The target is an Asp23/Gls24 family envelope stress response protein from Chloroflexota, and the binder is a 120-residue nanobody.

Target sequence: MTDPIRPPGKTTIAPEVLVTIVRLTVLSVPGVSRLATNPTEVERFFNKNTSEGIKVSVEGNVAYADVYVVLKPDLNVREVGHSIQAQVTRAISEMVGMEVGRVNVHVEDIDYVAQAEA

Starting nanobody: QLQLVESGGGLVQPGGSLRLSCEASGFTSGIYIIAWYRQAPGKQRELVAFITSGGEIHYADSVKGRFTISRDNAKNTVYLQMNSLRPEDTAIYYCAKFTFSPPGGFRDYWGKGTPVTVSS

Co-folded model of the target and the binder:
Amino acid sequence: MTDPIRPPGKTTIAPEVLVTIVRLTVLSVPGVSRLATNPTEVERFFNKNTSEGIKVSVEGNVAYADVYVVLKPDLNVREVGHSIQAQVTRAISEMVGMEVGRVNVHVEDIDYVAQAEA
Amino acid sequence: QLQLVESGGGLVQPGGSLRLSCEASGFTSGIYIIAWYRQAPGKQRELVAFITSGGEIHYADSVKGRFTISRDNAKNTVYLQMNSLRPEDTAIYYCAKFTFSPPGGFRDYWGKGTPVTVSS
């Protein structure tokens, strides 16, 4: 038996909610150091469903996300990217009940300075 | 083991107030969201408000200005102060916690709900 409880039904969701959910999810994935500075300040000014390193859009009841990240060094970039996609998809589905169409992960840099290593 | 216990629901007249509480047994630090949802008879479940571990707050447009979410860290409790209640606020209110921690990543926990009836 799968989960007997459906996620929350179709609702009108402010883009800011999706941005917050995506931001917290991405920053929680092991290997992510920080969000990058893409989209630019100009894009954020003209589009309320963006923030630093996150762009979301909604078509019907389907959410789309582009996330721009800086990763920690010495990681399997593909595995981290897939983890971001999976966790973002799950968080959106469970918290707001939307389908997720695409989550694109853009790795902008590797952060050798932020790493605290032995 | 995380448990969520809602309380504070009841019957109230339009224009009245109630304060809902969500206590998280075993509440720990980390990155999380505590959210209130509601589900009226015959309708789909609706996100009402949330507060993040970092203090960021969101309200649904239908309740903005009337409801206030807050957190008491010492008691591991999140409150929903509901003022100027209307008949359309009648629903079962659910508390949920979403955690964003490795290795399990995203997890969700739900309370059993507390009923709220706003009736003239």

The site is mostly helical, combining the target's V17 to S28 stretch with its Q87 to M95 stretch. At the start, the nanobody's CDR2 meets target V17, T20, R23 and L24, its I33 and Y37 lie against target M95, and its CDR3 reaches across both stretches. Numbering is sequential along each chain, not an antibody scheme. Every structure and outcome here comes from computation, with no experimental measurement behind it.

## Round 1: F98I+F100Y+P102V

The F98I+F100Y+P102V variant, set against the starting design, is predicted to bind far more weakly. In the parent, these CDR3 residues rest on target M95, T25 and P30, respectively. The variant cannot be placed reliably, and the three effects cannot be separated here.

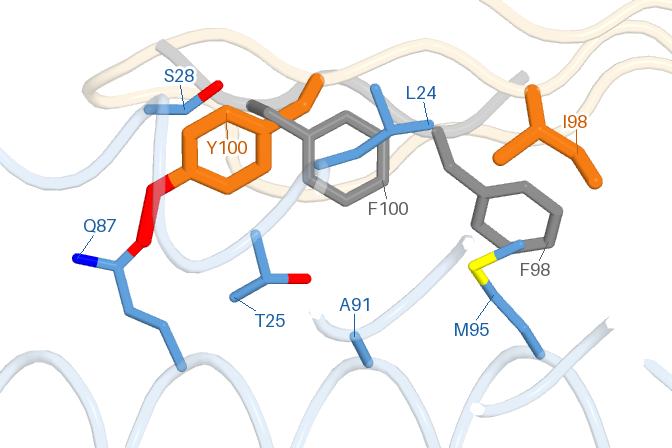
F100Y and F98I near target T25 and M95, with old side chains gray, new ones orange and target residues blue. Dashes in these pictures mark polar contacts in a single prediction; only those that persist from model to model count as bonds in the text.

## Round 2: F100Y

Checked in silico, F100Y alone looks like a large downgrade. The parent's F100 lies against target T25, whereas the tyrosine variant finds no convincing binding mode. The added hydroxyl may lack room or a polar partner, and could by itself account for round 1.

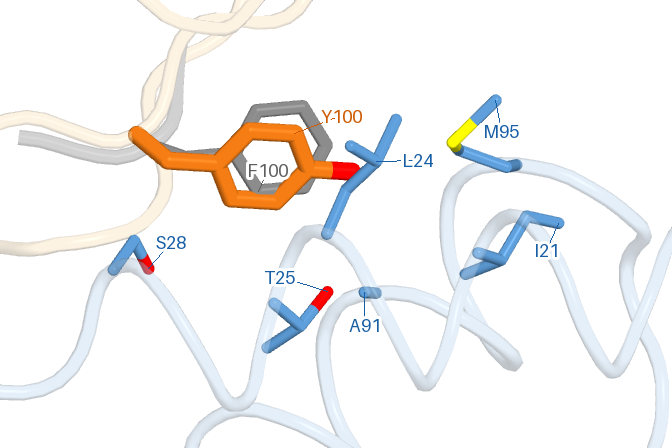
F100Y beside target L24, T25 and S28.

## Round 3: F106Y

For F106Y, the predicted binding verdict is unfavorable. Binder F106 nestles among target R90, A91, E94 and M95, with a backbone hydrogen bond to R90. Tyrosine retains only the packing against R90 and A91, and binder E56 stops packing against target T20. Accommodating the hydroxyl probably displaces the ring.

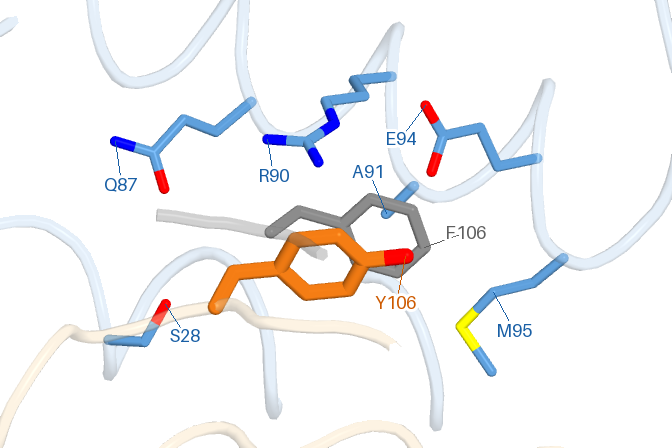
F106Y among target R90, A91, E94 and M95.

## Round 4: E56S+F98S+G105S

Against the parent, E56S+F98S+G105S is modelled as a far weaker binder. Binder E56 hydrogen-bonds to target T20 and forms a salt bridge with R23, F98 covers target M95, and G105 grazes target Q87. The variant has no dependable pose. Losing the charge, the aromatic surface or glycine's flexibility could each contribute.

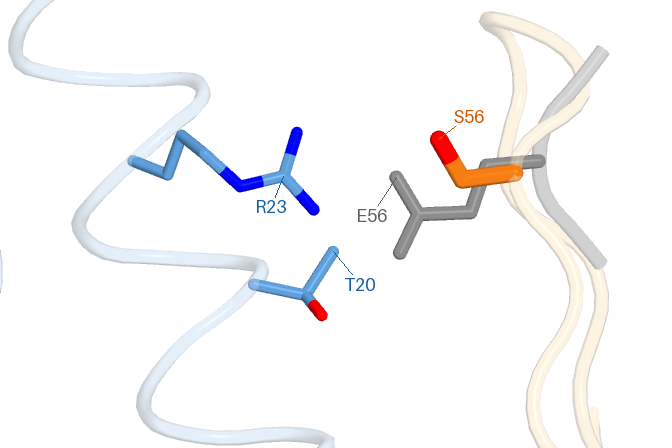
E56S opposite target T20 and R23.

## Round 5: S29P

In silico, S29P looks like an upgrade. Neither residue at this CDR1 position touches the target consistently, but binder F100 gains a backbone hydrogen bond to target S28. Proline restricts the backbone, so it may help indirectly by steadying the loop. S29P becomes the parent.

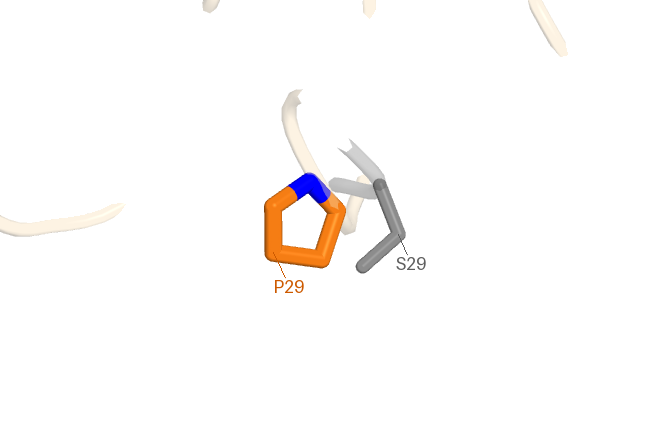
S29P, with no target residue near enough to draw.

## Round 6: F100L

Looking at F100L, the computed verdict is unfavorable. Leucine preserves the backbone hydrogen bond to target S28 but leans on L24 instead of T25. Hydrophobicity alone seems insufficient, and the flat phenyl ring may fit this helix face better.

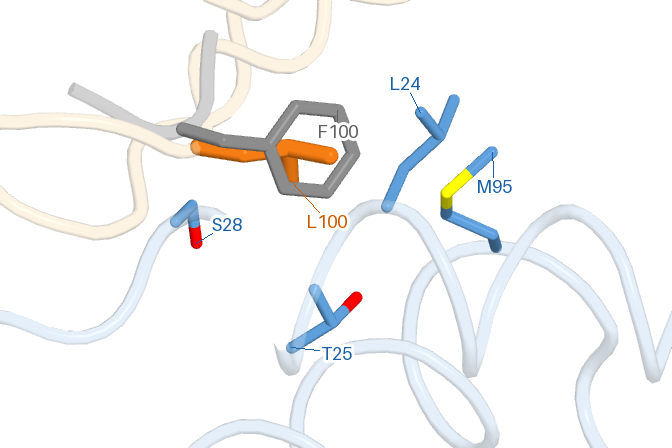
F100L beside target L24, T25 and S28.

## Round 7: F106P

The F106P variant is predicted to bind far more weakly than the parent. Proline only brushes target Q87 and R90, giving up the ring's packing and the backbone hydrogen bond to R90. Binder Y37 also loses its packing against target M95. Proline is short and has no amide hydrogen, so both side chain and backbone probably suffer.

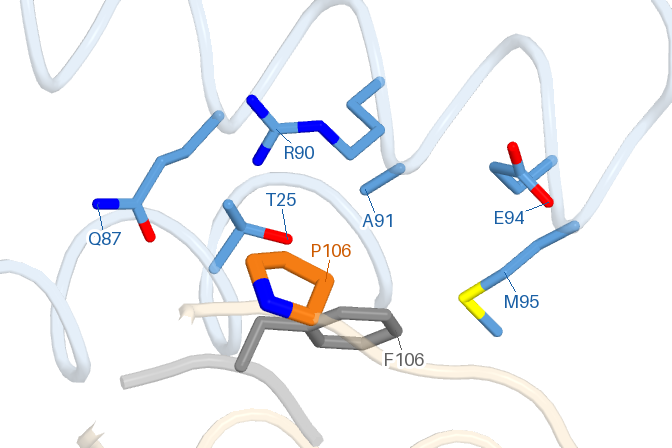
F106P near target Q87, R90 and M95.

## Round 8: D108S

Checked computationally, D108S looks like an upgrade. Binder D108 puts a negative charge close to target E94, and serine replaces that likely repulsion with a hydrogen bond. Binder F106 gains a backbone hydrogen bond to target Q87, while F100 loses its bond to target S28. The parent now carries S29P+D108S.

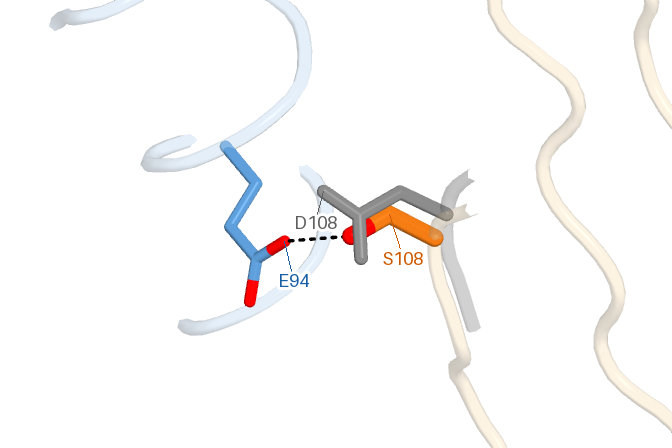
D108S facing target E94.

## Round 9: I33P+F100Y+F106W

For I33P+F100Y+F106W, the predicted verdict is strongly unfavorable. Proline abandons I33's contacts with target L24 and M95, Y100 moves to target S28 and Q87, and W106 hydrogen-bonds to target T25. The whole nanobody shifts, bringing its framework against target P7, T11 and T12 and breaking the bond from E56 to target T20. The new contacts apparently do not compensate, though F100Y was already costly alone.

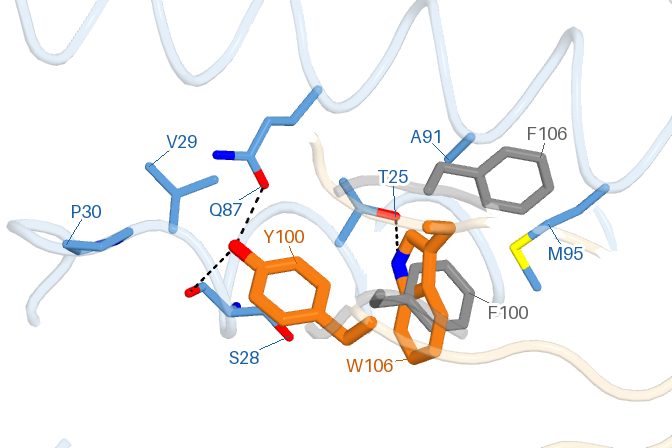
F106W and F100Y near target T25, S28 and Q87, with the old binder laid onto the new pose.

## Round 10: F50S+F100S+F106Y

Set against the parent, F50S+F100S+F106Y is expected to be a far weaker binder. The serines remove the rings that meet target V17 and T20 (from F50) and target T25 (from F100), while F106Y already ranked lower alone. No reliable complex emerges, so each substitution's share is unknown.

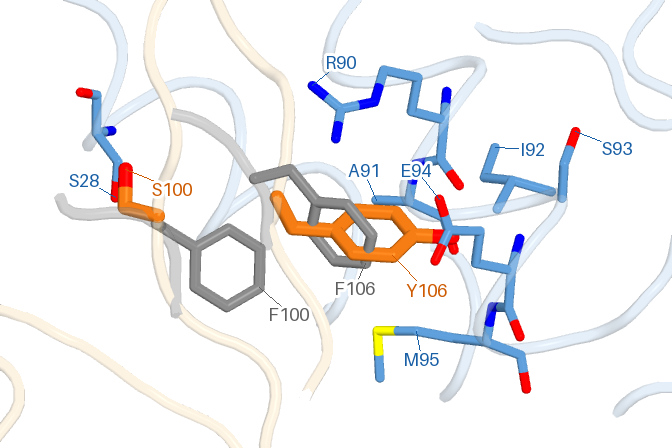
F106Y and F100S near target S28, R90 and E94, with the variant laid onto the parent's pose.

## Round 11: F106D

In silico, F106D looks like a large downgrade. Aspartate keeps contact with target R90 but loses A91, E94, M95 and the backbone hydrogen bonds, and binder Y37 no longer packs against target M95. Despite the nearby arginine, this spot appears to want nonpolar bulk, and target E94 may repel a carboxylate.

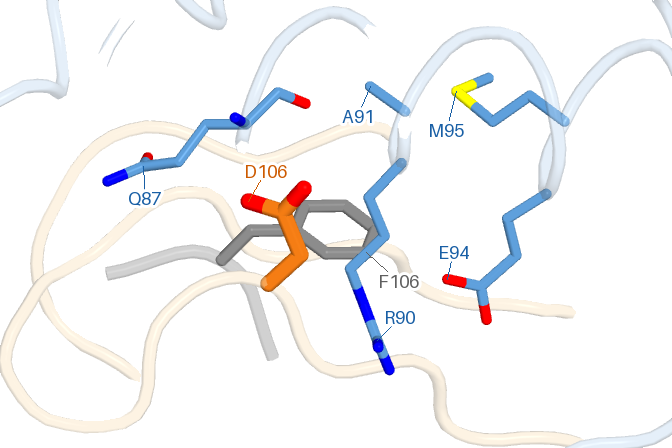
F106D among target R90, A91, E94 and M95.

## Round 12: F98L

Looking at F98L, the modelled verdict is strongly unfavorable. Leucine still meets target M95, as phenylalanine does, although binder S108 loses its hydrogen bond to target E94. The contacts hardly explain so large a drop. Perhaps the ring supports CDR3's shape or pairs better with the methionine sulfur.

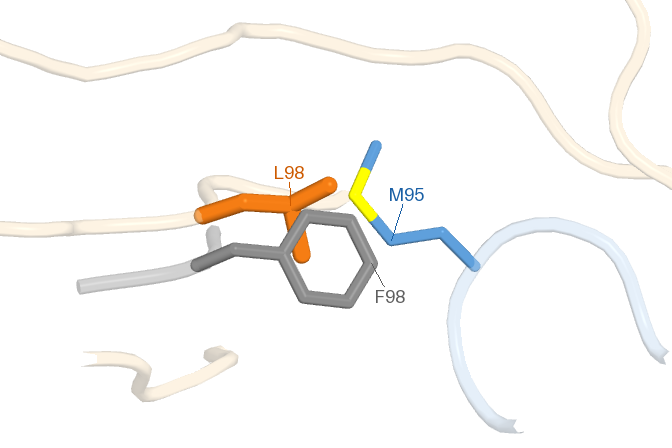
F98L next to target M95.

## Round 13: I31Y+F100N+F106M

The I31Y+F100N+F106M variant is computed to bind far more weakly than the parent. It enlarges the residue on target L24 and removes the rings on target T25 and around target A91. With no trustworthy pose, lost aromatic packing is a plausible cause, but I31Y cannot be excluded.

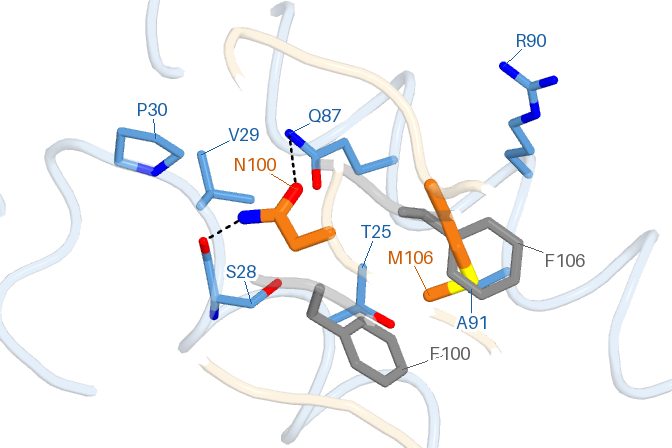
F106M and F100N near target T25, S28, R90 and A91.

## Round 14: S108Y

Checked in silico, S108Y looks like a large downgrade. Tyrosine lies against target E94 without serine's hydrogen bond, and binder Y37 loses its packing with target M95. Both residues offer a hydroxyl, but tyrosine's probably sits too far out, on a ring that may crowd its neighbours.

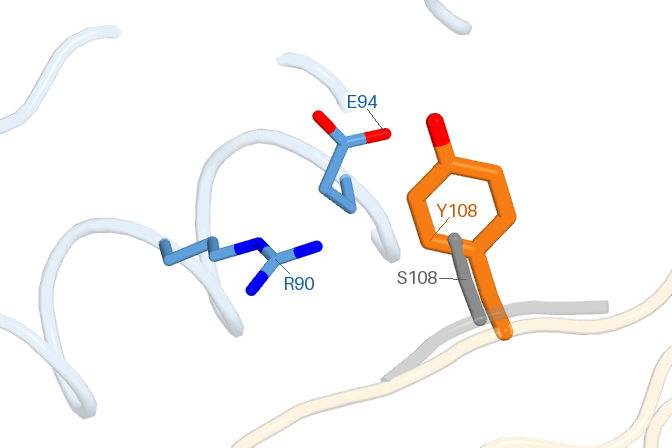
S108Y beside target R90 and E94.

## Round 15: I31T

For I31T, the predicted binding verdict is neutral. Threonine contacts target L24 as isoleucine does, suggesting that a smaller, more polar branched side chain serves about equally well. The parent keeps I31.

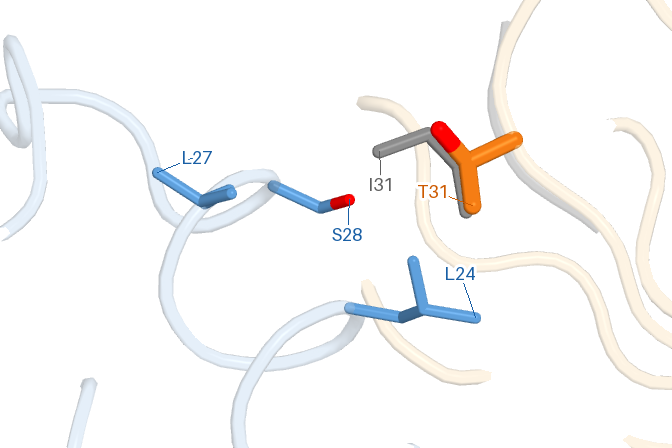
I31T near target L24, L27 and S28.

## Round 16: I31P+I34M+R107Q

The I31P+I34M+R107Q variant, set against the parent, is predicted to be a stronger binder. P31 only skims target L24, where isoleucine packed, position 34 still makes no consistent contact, and Q107 picks up a faint one with target R90. These contacts do not explain the gain. Loop shape or the removal of a positive charge near R90 might, but no substitution is isolated. All three are carried forward.

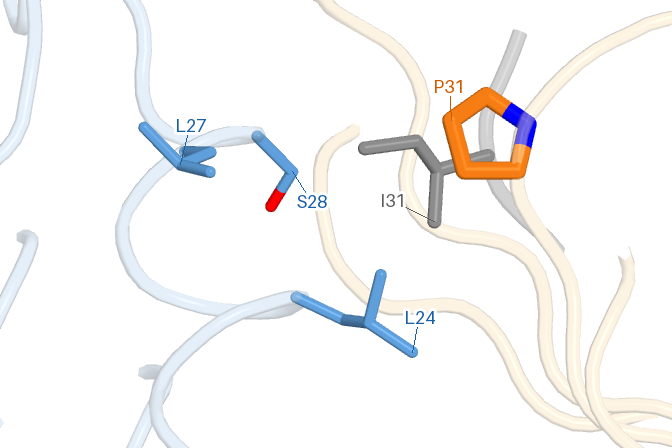
I31P near target L24, L27 and S28.

The best design overall carries S29P+I31P+I34M+R107Q+D108S and ranks far above the start in predicted binding, with a confidently modelled interface.

Final nanobody: QLQLVESGGGLVQPGGSLRLSCEASGFTPGPYIMAWYRQAPGKQRELVAFITSGGEIHYADSVKGRFTISRDNAKNTVYLQMNSLRPEDTAIYYCAKFTFSPPGGFQSYWGKGTPVTVSS

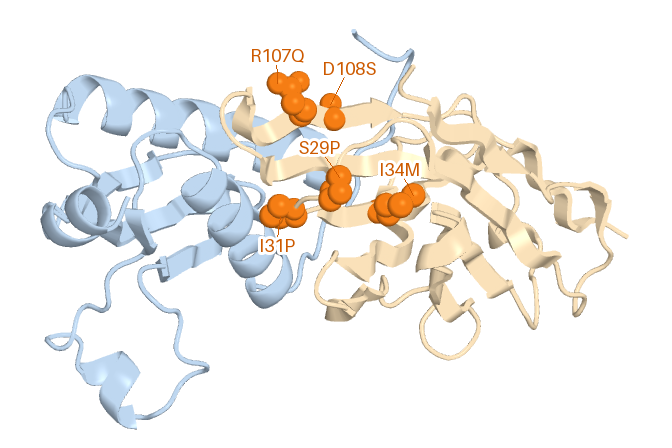
The final complex, with the target pale blue, the binder pale orange and side chains that differ from the start as orange spheres.

The predictions favor a binder built around three CDR3 phenylalanines: F98 on target M95, F100 on target L24 and T25, and F106 among target R90, A91, E94 and M95, with backbone hydrogen bonds to Q87 and R90. Every single substitution tried at these positions ranks lower, even the conservative ones. Around them, binder I33 and Y37 flank target M95, F50 and H58 cover target V17, and E56 pairs with target T20 and R23. These contacts persist in the best design, though none is tested alone.

Opposite target E94, the predictions favor a small, uncharged hydrogen-bonding residue at binder position 108, with serine ahead of both acidic aspartate and bulky tyrosine. In CDR1 they favor proline at 29 and accommodate threonine at 31, or proline there alongside I34M+R107Q. They argue against adding a hydroxyl to the rings at 100 or 106, putting an acid or proline at 106, or trading the phenylalanine at 98 or 100 for leucine.